A histidine on a β-strand of the target, a transposase, lay against the tyrosine rings of the starting nanobody and shared a hydrogen bond with one of them. Around it stretched a surface of mostly strand residues, with a hydrophobic patch in one area and a cluster of acidic side chains in another.

Target sequence: MGYDLDSGAHSTYSLHYHLILTTKYRRGVLTEERTQFIHEVISGFTDNYGVELTNLDGEDDHVHILFRAKPTTDLVKFINTVKGATARRIRNEYADELKTELWGDSFWNDSYCLISTGQVSLDVLKQYVEDQRE

Starting nanobody: QLQLVESGGGLVQAGGSLRLSCTASGSYLVMGWFRQGPGKEREFVAYIYGRLGLAYYADSVKGRFTISRDNAKNTLYLQMNSLKSEDTAVYYCAAIYIEGWESIRVWGKGTRVTVSS

Backbone model:
């Protein structure tokens, strides 16, 4: 919905991104079911950021999130919301199963990888969580 | 130490084929190929990701090049068909690795491909 480029009639370039989130300590806590749940959570707010989710695929310790964004999209804010919302929702939905896996730690690793795929360069965007300093 | 070792470059006539290999030491999240032609900046060629080995290609190679991997050998491949003189370049394997607090991009040394007419 945030893009007009797919119609082919009036071009405004969408920026294409590949986001990689890894679980804290590379814990193998992602199943196909949990990956699908993450997909559903993200889909619920992509429009608020001018984002279209184009693919989501995962292994047991990380997910690949491919999306299109507008040049005006606040990528940092979007990524922070993805991490925060999915972490809260997956912990709530699977609380009993995850108690022994997570030991009260963050769900996601603090750092993530973001690849710009439109004019393709492998870019890495790293973000530290400020709570590590307290 | 994390290392990427490329092989398979060489001289080939236009219209021919080559297969490049890149062997990695360790587990990577994304692997791919870049190239740098004479007098040009390094440009993206292809990368592979995900459980099923999904691929993304630069427009200039789409339909002619195929990226693949053999997880048992920790090896990335680039099958290059219908080669053109403009494909002449040094080809670099690259990988993205996340450990702890850092994302690390690792490059191989490159393998030279020369396409003659």
């Amino acid at each position: 919905m945030g893009y007009d480029l797919d119609s082919g009639a009036h071009s405004t370039y969408s920026l294409h991104y590949h986001l990689i989130l890894t679980t804290k300590y590379r814990r193998g806590v992602l199943t196909e079911e949990r990956t699908q749940f993450i997909h559903e959570v993200i889909s619920g707010f992509t429009d608020n950021y001018g984002v279209e989710l184009t693919n989501l695929d995962g292994e047991d310790d990380h997910v690949h999130i491919l999306f299109r964004a507008k040049p005006t999209t606040d990528l940092v804010k979007f990524i922070n919301t993805v991490k925060g919302a999915t972490a809260r929702r997956i912990r709530n939905e699977y609380a009993d199963e995850l108690k022994t896996e997570l030991w009260g730690d963050s769900f996601w690793n603090d750092s993530y990888c973001l690849i710009s795929t439109g004019q393709v360069s492998l870019d890495v965007l790293k973000q530290y969580v400020e709570d590590q300093r307290e | 130490q994390l290392q990427l070792v490329e092989s398979g470059g060489g001289l080939v006539q236009a219209g021919g084929s080559l297969r490049l290999s890149c062997t990695a030491s360790g587990s990577y999240l994304v692997m791919g190929w870049f190239r740098q032609g004479p007098g040009k900046e390094r440009e993206f060629v292809a990368y592979i990701y995900g459980r099923l080995g999904l691929a993304y290609y630069a427009d200039s190679v789409k339909g002619r090049f195929t990226i693949s991997r053999d997880n048992a050998k920790n090896t990335l491949y680039l099958q290059m068909n219908s080669l053109k003189s403009e494909d002449t370049a040094v080809y670099y394997c690259a990988a993205i690795y996340i450990e702890g607090w850092e994302s690390i991009r690792v490059w191989g040394k490159g393998t030279r491909v020369t396409v003659s007419s």

All structures and outcomes were computed rather than measured, with each effect judged by comparing predicted interfaces. Residues are numbered sequentially along each chain, not by an antibody scheme. Every substitution was in the binder, and each candidate was built on and compared with the best design so far, called the baseline.

## Candidate 1: G50N, Y56T

G50N with Y56T greatly reduced predicted binding. Binder Y56 had rested on target T117 and hydrogen-bonded to its backbone, while G50 had only grazed target D57, E59 and H64. The candidate could not be placed reliably, so its new contacts were unknown. Threonine may have been too short to reach, or asparagine may have crowded a space that suited glycine.

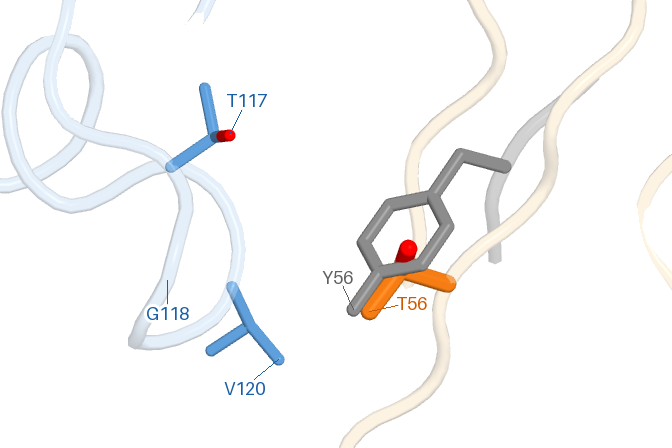
Y56T near target T117, G118 and V120, with the old side chain in gray, the new one in orange and target residues in blue. The close-ups each come from a single predicted structure, whose polar contacts are dashed; the description keeps to bonds found in a majority of the models.

## Candidate 2: L29A, E102Y

With L29A and E102Y, predicted binding was reduced. Binder L29 had fitted against target I20, T22 and H62, whereas E102 had merely brushed target S111 and K126. No dependable pose emerged. Trimming leucine to a methyl group plausibly removed useful packing, although the new tyrosine could also have contributed.

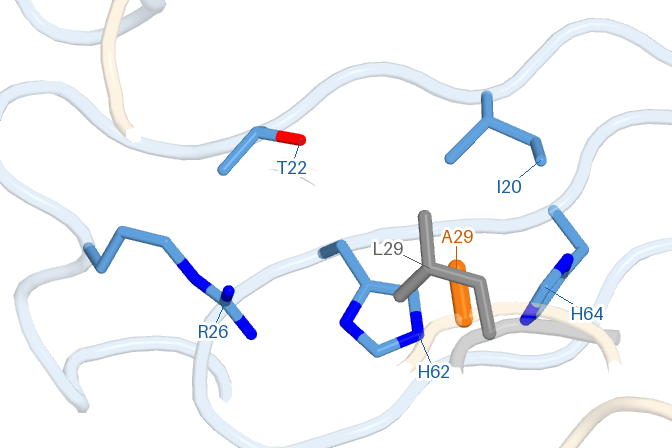
L29A beside target I20, T22 and H62.

## Candidate 3: L29N, I98V, W101Y

Combining L29N, I98V and W101Y sharply reduced predicted binding and left the pose uncertain. Binder I98 had made slight contact with target T22 and R26, as had W101 with target S111. L29 was more closely engaged, which made it the likeliest, though unproven, cause. Asparagine is near leucine in size, but its polar amide is a poor partner for a hydrocarbon side chain like target I20.

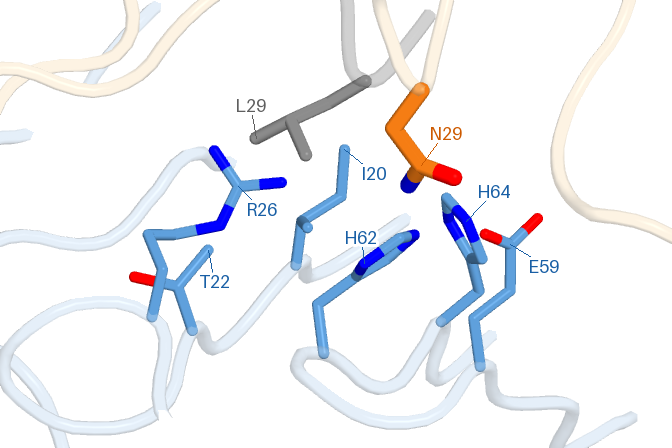
L29N, laid onto the baseline pose, near target I20, T22 and H62.

## Candidate 4: L29I, R105E

The pair L29I and R105E left predicted binding much reduced, with no trustworthy model of the complex. Isoleucine is hydrophobic like leucine but branches nearer the backbone, so it may have fitted target I20, T22 and H62 less well. Binder R105 had hydrogen-bonded to the backbone of target L122, and glutamate both reversed its charge and removed its side-chain donors. Either change could have been responsible.

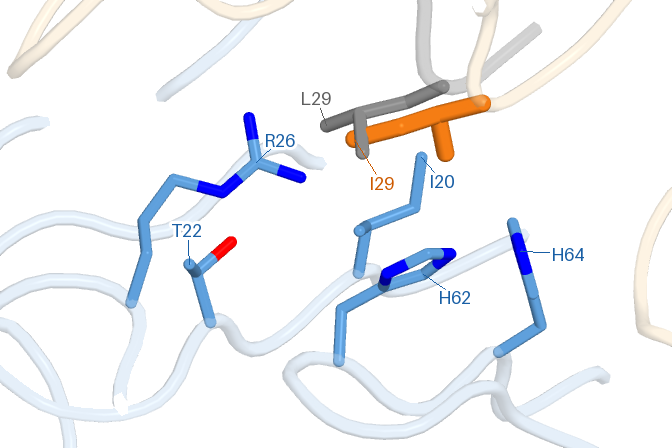
L29I with target I20, T22, H62 and H64.

## Candidate 5: Y49N

On its own, Y49N greatly reduced predicted binding. The binder's tyrosine had lain against target H18, the histidine described above, as well as target H64 and L66. Asparagine's contacts could not be established, but its small amide probably could not cover these strand residues as a broad aromatic ring had.

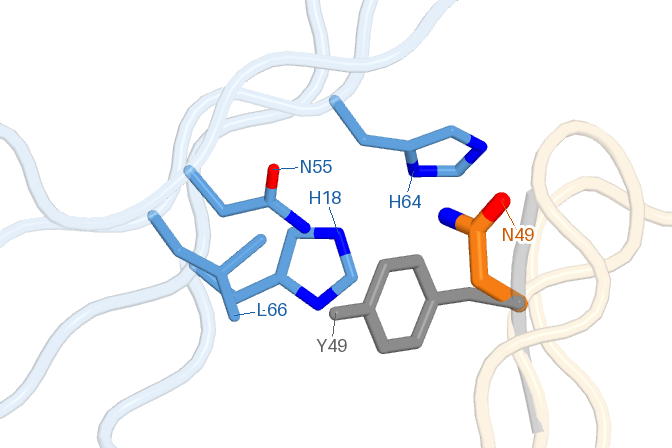
Y49N, overlaid on the baseline pose, facing target H18, H64 and L66.

## Candidate 6: R51Y

Predicted binding was heavily reduced by R51Y alone. Binder R51 had hydrogen-bonded to the backbone of target G58 and leaned on target E59. With tyrosine, the binder found no convincing placement. A flexible, positive side chain apparently suited this acidic stretch better than a rigid, neutral ring.

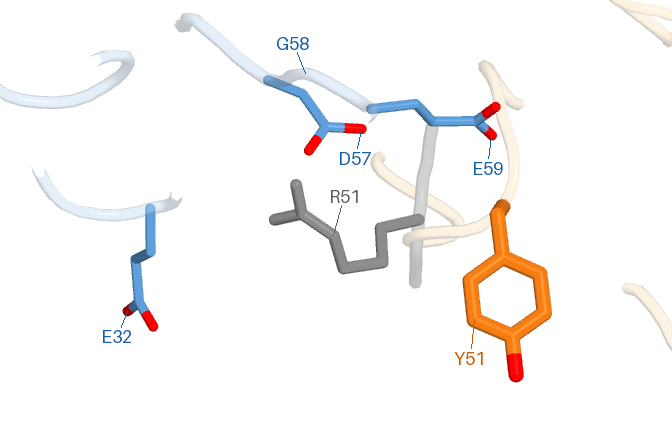
R51Y among target E32, D57, G58 and E59.

## Candidate 7: R51S, E102D, S103T

R51S, E102D and S103T together brought a large reduction in predicted binding, and the pose was unresolved. Binder E102 had been peripheral, and S103 had only skimmed target S111, Y112 and V124. Both received conservative replacements, so suspicion fell mainly on serine at position 51, which lacked arginine's charge and its reach toward target G58 and E59.

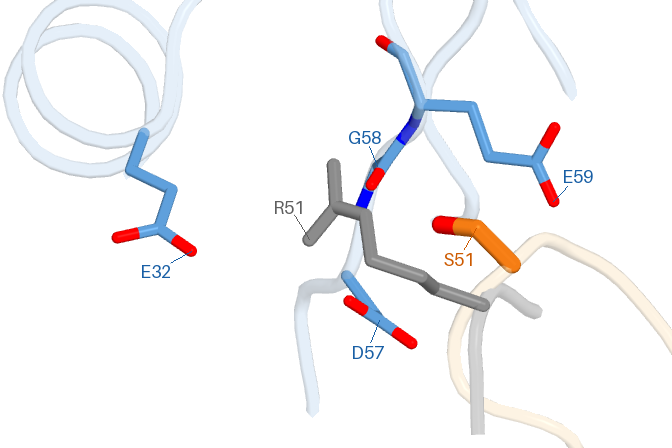
R51S, placed on the baseline pose, near target E32, G58 and E59.

## Candidate 8: L29W, R51E

When L29W accompanied R51E, predicted binding was severely reduced. No reliable contacts could be read, but both substitutions had plausible costs. Tryptophan may have been too bulky for leucine's place against target I20, T22 and H62, and glutamate would have brought negative charge toward target E59 and its acidic neighbors.

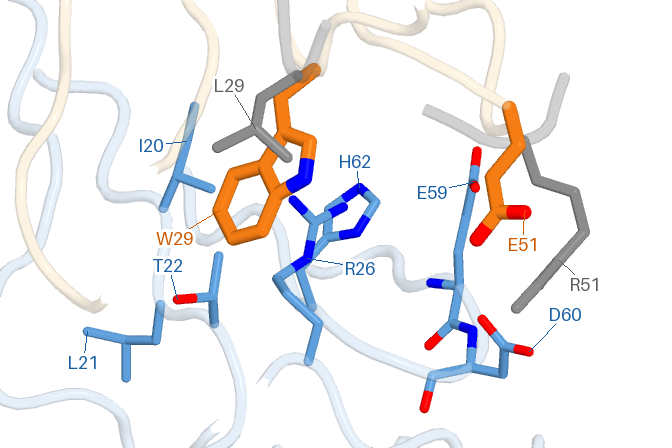
L29W and R51E, laid onto the baseline pose, with target I20, T22, E59, D60 and H62.

## Candidate 9: I96S

The single substitution I96S strongly reduced predicted binding. Binder I96 had nestled against target C113 and I115, a nonpolar pair on a strand. The serine version gave no secure pose. Being small and polar, serine probably gave up the benefit of shielding that patch from water.

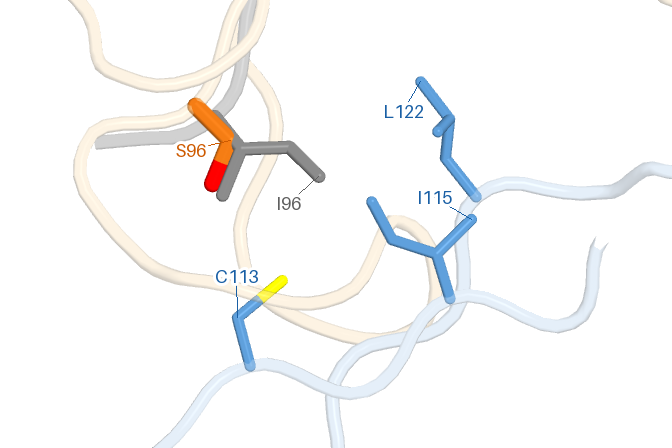
I96S, overlaid on the baseline pose, beside target C113, I115 and L122.

## Candidate 10: V30S, Y47A, E102D

With V30S, Y47A and E102D, predicted binding was greatly reduced and the binder's placement was doubtful. Binder V30 had contacted target I115, while Y47 had hydrogen-bonded to target H18 and pressed against both it and target T117. Serine offered less nonpolar surface, and alanine had neither ring nor hydroxyl. These losses seemed likelier causes than the peripheral E102D, though none was tested alone. The starting design remained the baseline.

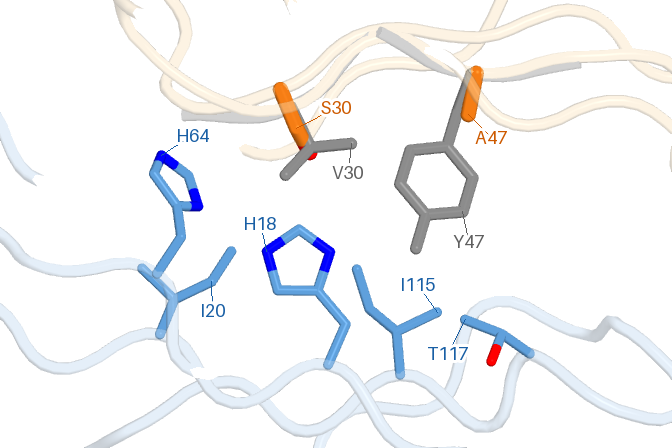
V30S and Y47A, placed on the baseline pose, near target H18, I115 and T117.

## Candidate 11: S103W

S103W improved predicted binding. Where serine had hardly reached the target, tryptophan lay against target I20, T22, Y112 and C113 and hydrogen-bonded to target S111. Binder Y47 also gained contact with target L122. The large indole appeared to fill unused space over the hydrophobic patch while still offering a polar group. This candidate became the baseline.

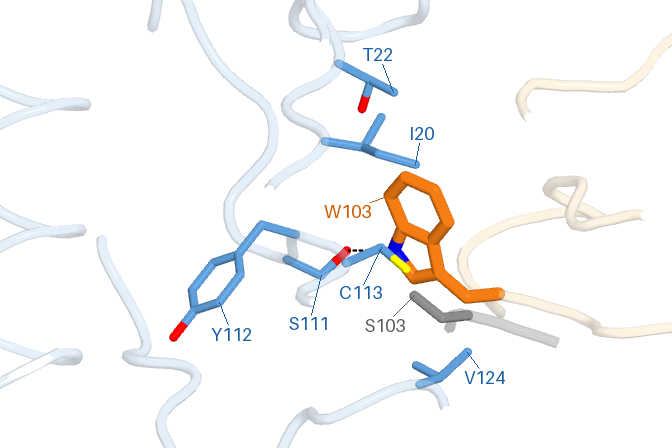
S103W amid target I20, T22, S111, Y112 and C113.

## Candidate 12: I98D

I98D reduced predicted binding. In the new baseline, binder I98 rested against target R26. Aspartate exchanged that contact for a hydrogen bond to target T22, and no salt bridge with the arginine appeared. The new bond probably did not repay the lost packing and the cost of drawing a carboxylate out of water, so I98 stayed.

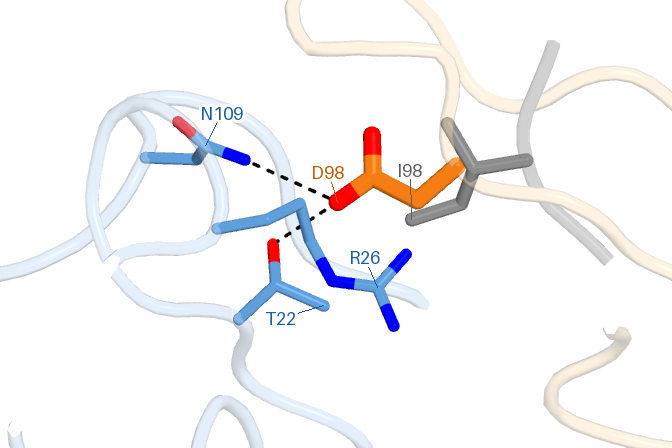
I98D near target T22, R26 and N109.

## Candidate 13: W101H

Predicted binding improved with W101H. Tryptophan had only brushed target S111, whereas histidine hydrogen-bonded to target N109 and used its own backbone to bond with target S111. The backbone of binder G100 also bonded to target N109, although binder R105 lost its bond to the backbone of target L122. A smaller, more polar residue may have let the two loops settle together. W101H was carried forward.

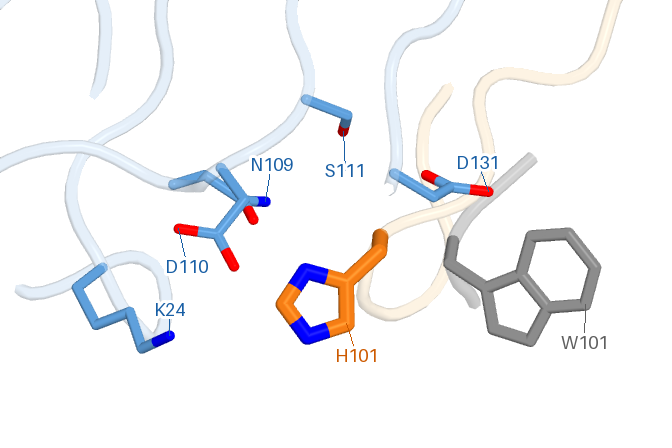
W101H beside target N109, D110 and S111.

## Candidate 14: Y49F, L52Y, H101I

Y49F, L52Y and H101I jointly improved predicted binding. Binder F49 kept the contacts with target H18, H64 and L66, suggesting that the ring mattered more than the hydroxyl. Binder L52 had scarcely met target D57, but Y52 lay against target E32 and D57, hydrogen-bonding to the former and, through its backbone, to the latter. Binder I101 lost histidine's bond to target N109 but kept the backbone bond to target S111.

The pose also moved. Binder R51 gained a salt bridge with target D60, a hydrogen bond to the backbone of target L30 and a backbone-to-backbone bond with target G58, while binder Y56 let go of target T117. Closer engagement of the acidic cluster was a plausible explanation, though no single substitution could be credited. All three entered the baseline.

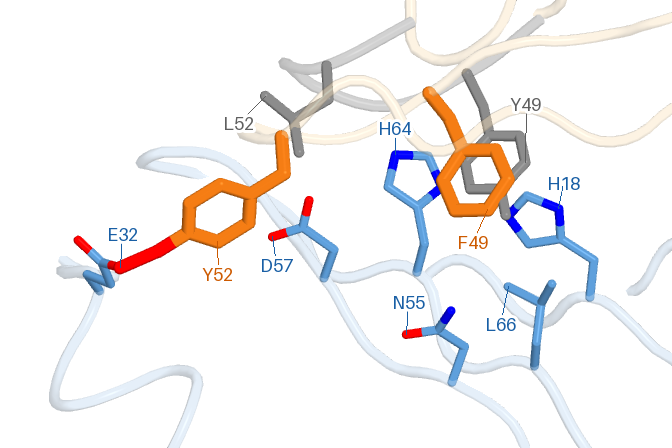
Y49F and L52Y with target H18, E32, D57, H64 and L66.

## Candidate 15: R105Q

After R105Q, predicted binding was essentially unchanged. By now binder R105 only grazed target L122, D123 and V124, and glutamine made similarly faint contact with target L125. The position apparently contributed little in this pose, and the baseline kept arginine.

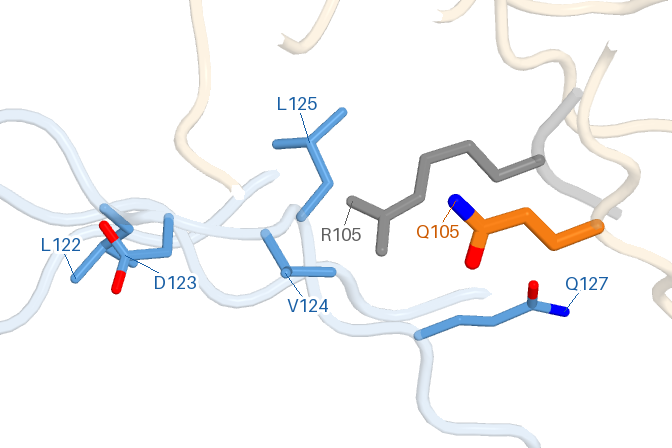
R105Q near target L122, D123, V124 and L125.

## Candidate 16: G53R, L54S

Pairing G53R with L54S improved predicted binding. Binder L54 had leaned on target N55, whereas serine hydrogen-bonded to target N55 and D57, both natural partners for a hydroxyl. Binder R53, like the glycine before it, hardly touched target D57, though its charge may have complemented the acidic surroundings. As the pose adjusted, binder F49 reached target D57, binder R51 hydrogen-bonded to target T35, and binder R69 formed a salt bridge with target E59. Both substitutions were kept, with their separate effects unknown.

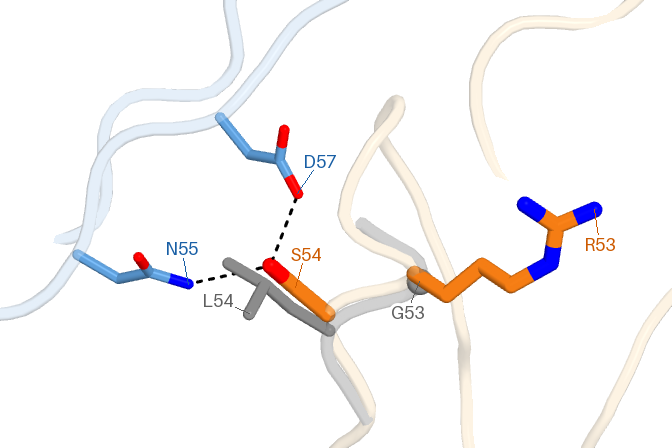
G53R and L54S beside target N55 and D57.

## What the predictions favored

Candidate 16 was the best design overall, with a confidently modelled interface and predicted binding greatly improved over the start. It carried Y49F, L52Y, G53R, L54S, W101I (by way of histidine) and S103W.

Final nanobody: QLQLVESGGGLVQAGGSLRLSCTASGSYLVMGWFRQGPGKEREFVAYIFGRYRSAYYADSVKGRFTISRDNAKNTLYLQMNSLKSEDTAVYYCAAIYIEGIEWIRVWGKGTRVTVSS

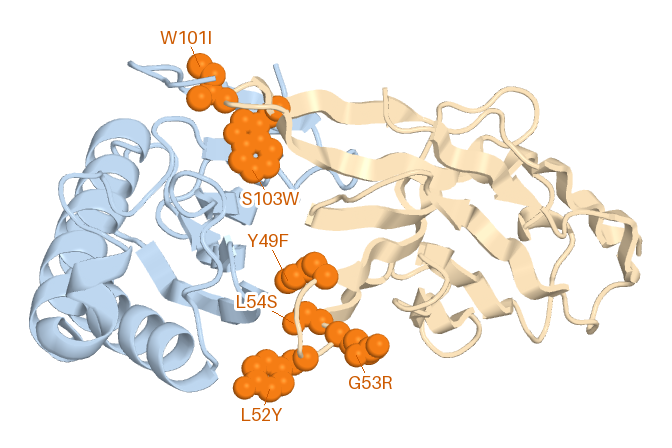
The whole final complex, with the target in pale blue, the binder in pale orange and side chains that differ from the start as orange spheres.

Across the target's strands, the predictions favored hydrophobic and aromatic cover: binder I96 on target C113 and I115, binder W103 over target I20, T22, Y112 and C113, and a ring at binder position 49 against target H18, H64 and L66. Binder L29 on target H62 and binder Y47 on target H18 also seemed worth keeping, although they were changed only in combinations.

Around the acidic cluster, the predictions favored positive charge and hydrogen bonding, most clearly from binder R51, which finally reached target D60. Binder Y52, R53 and S54 fitted that pattern, with support only from grouped substitutions. At the target loop holding N109 and S111, the backbones of binder positions 100 and 101 supplied the final bonds, and either histidine or isoleucine was accommodated at 101.

The predictions argued against small polar residues at binder positions 49 and 96, aspartate at 98, the loss of arginine at 51 and, less certainly, replacing L29 or Y47.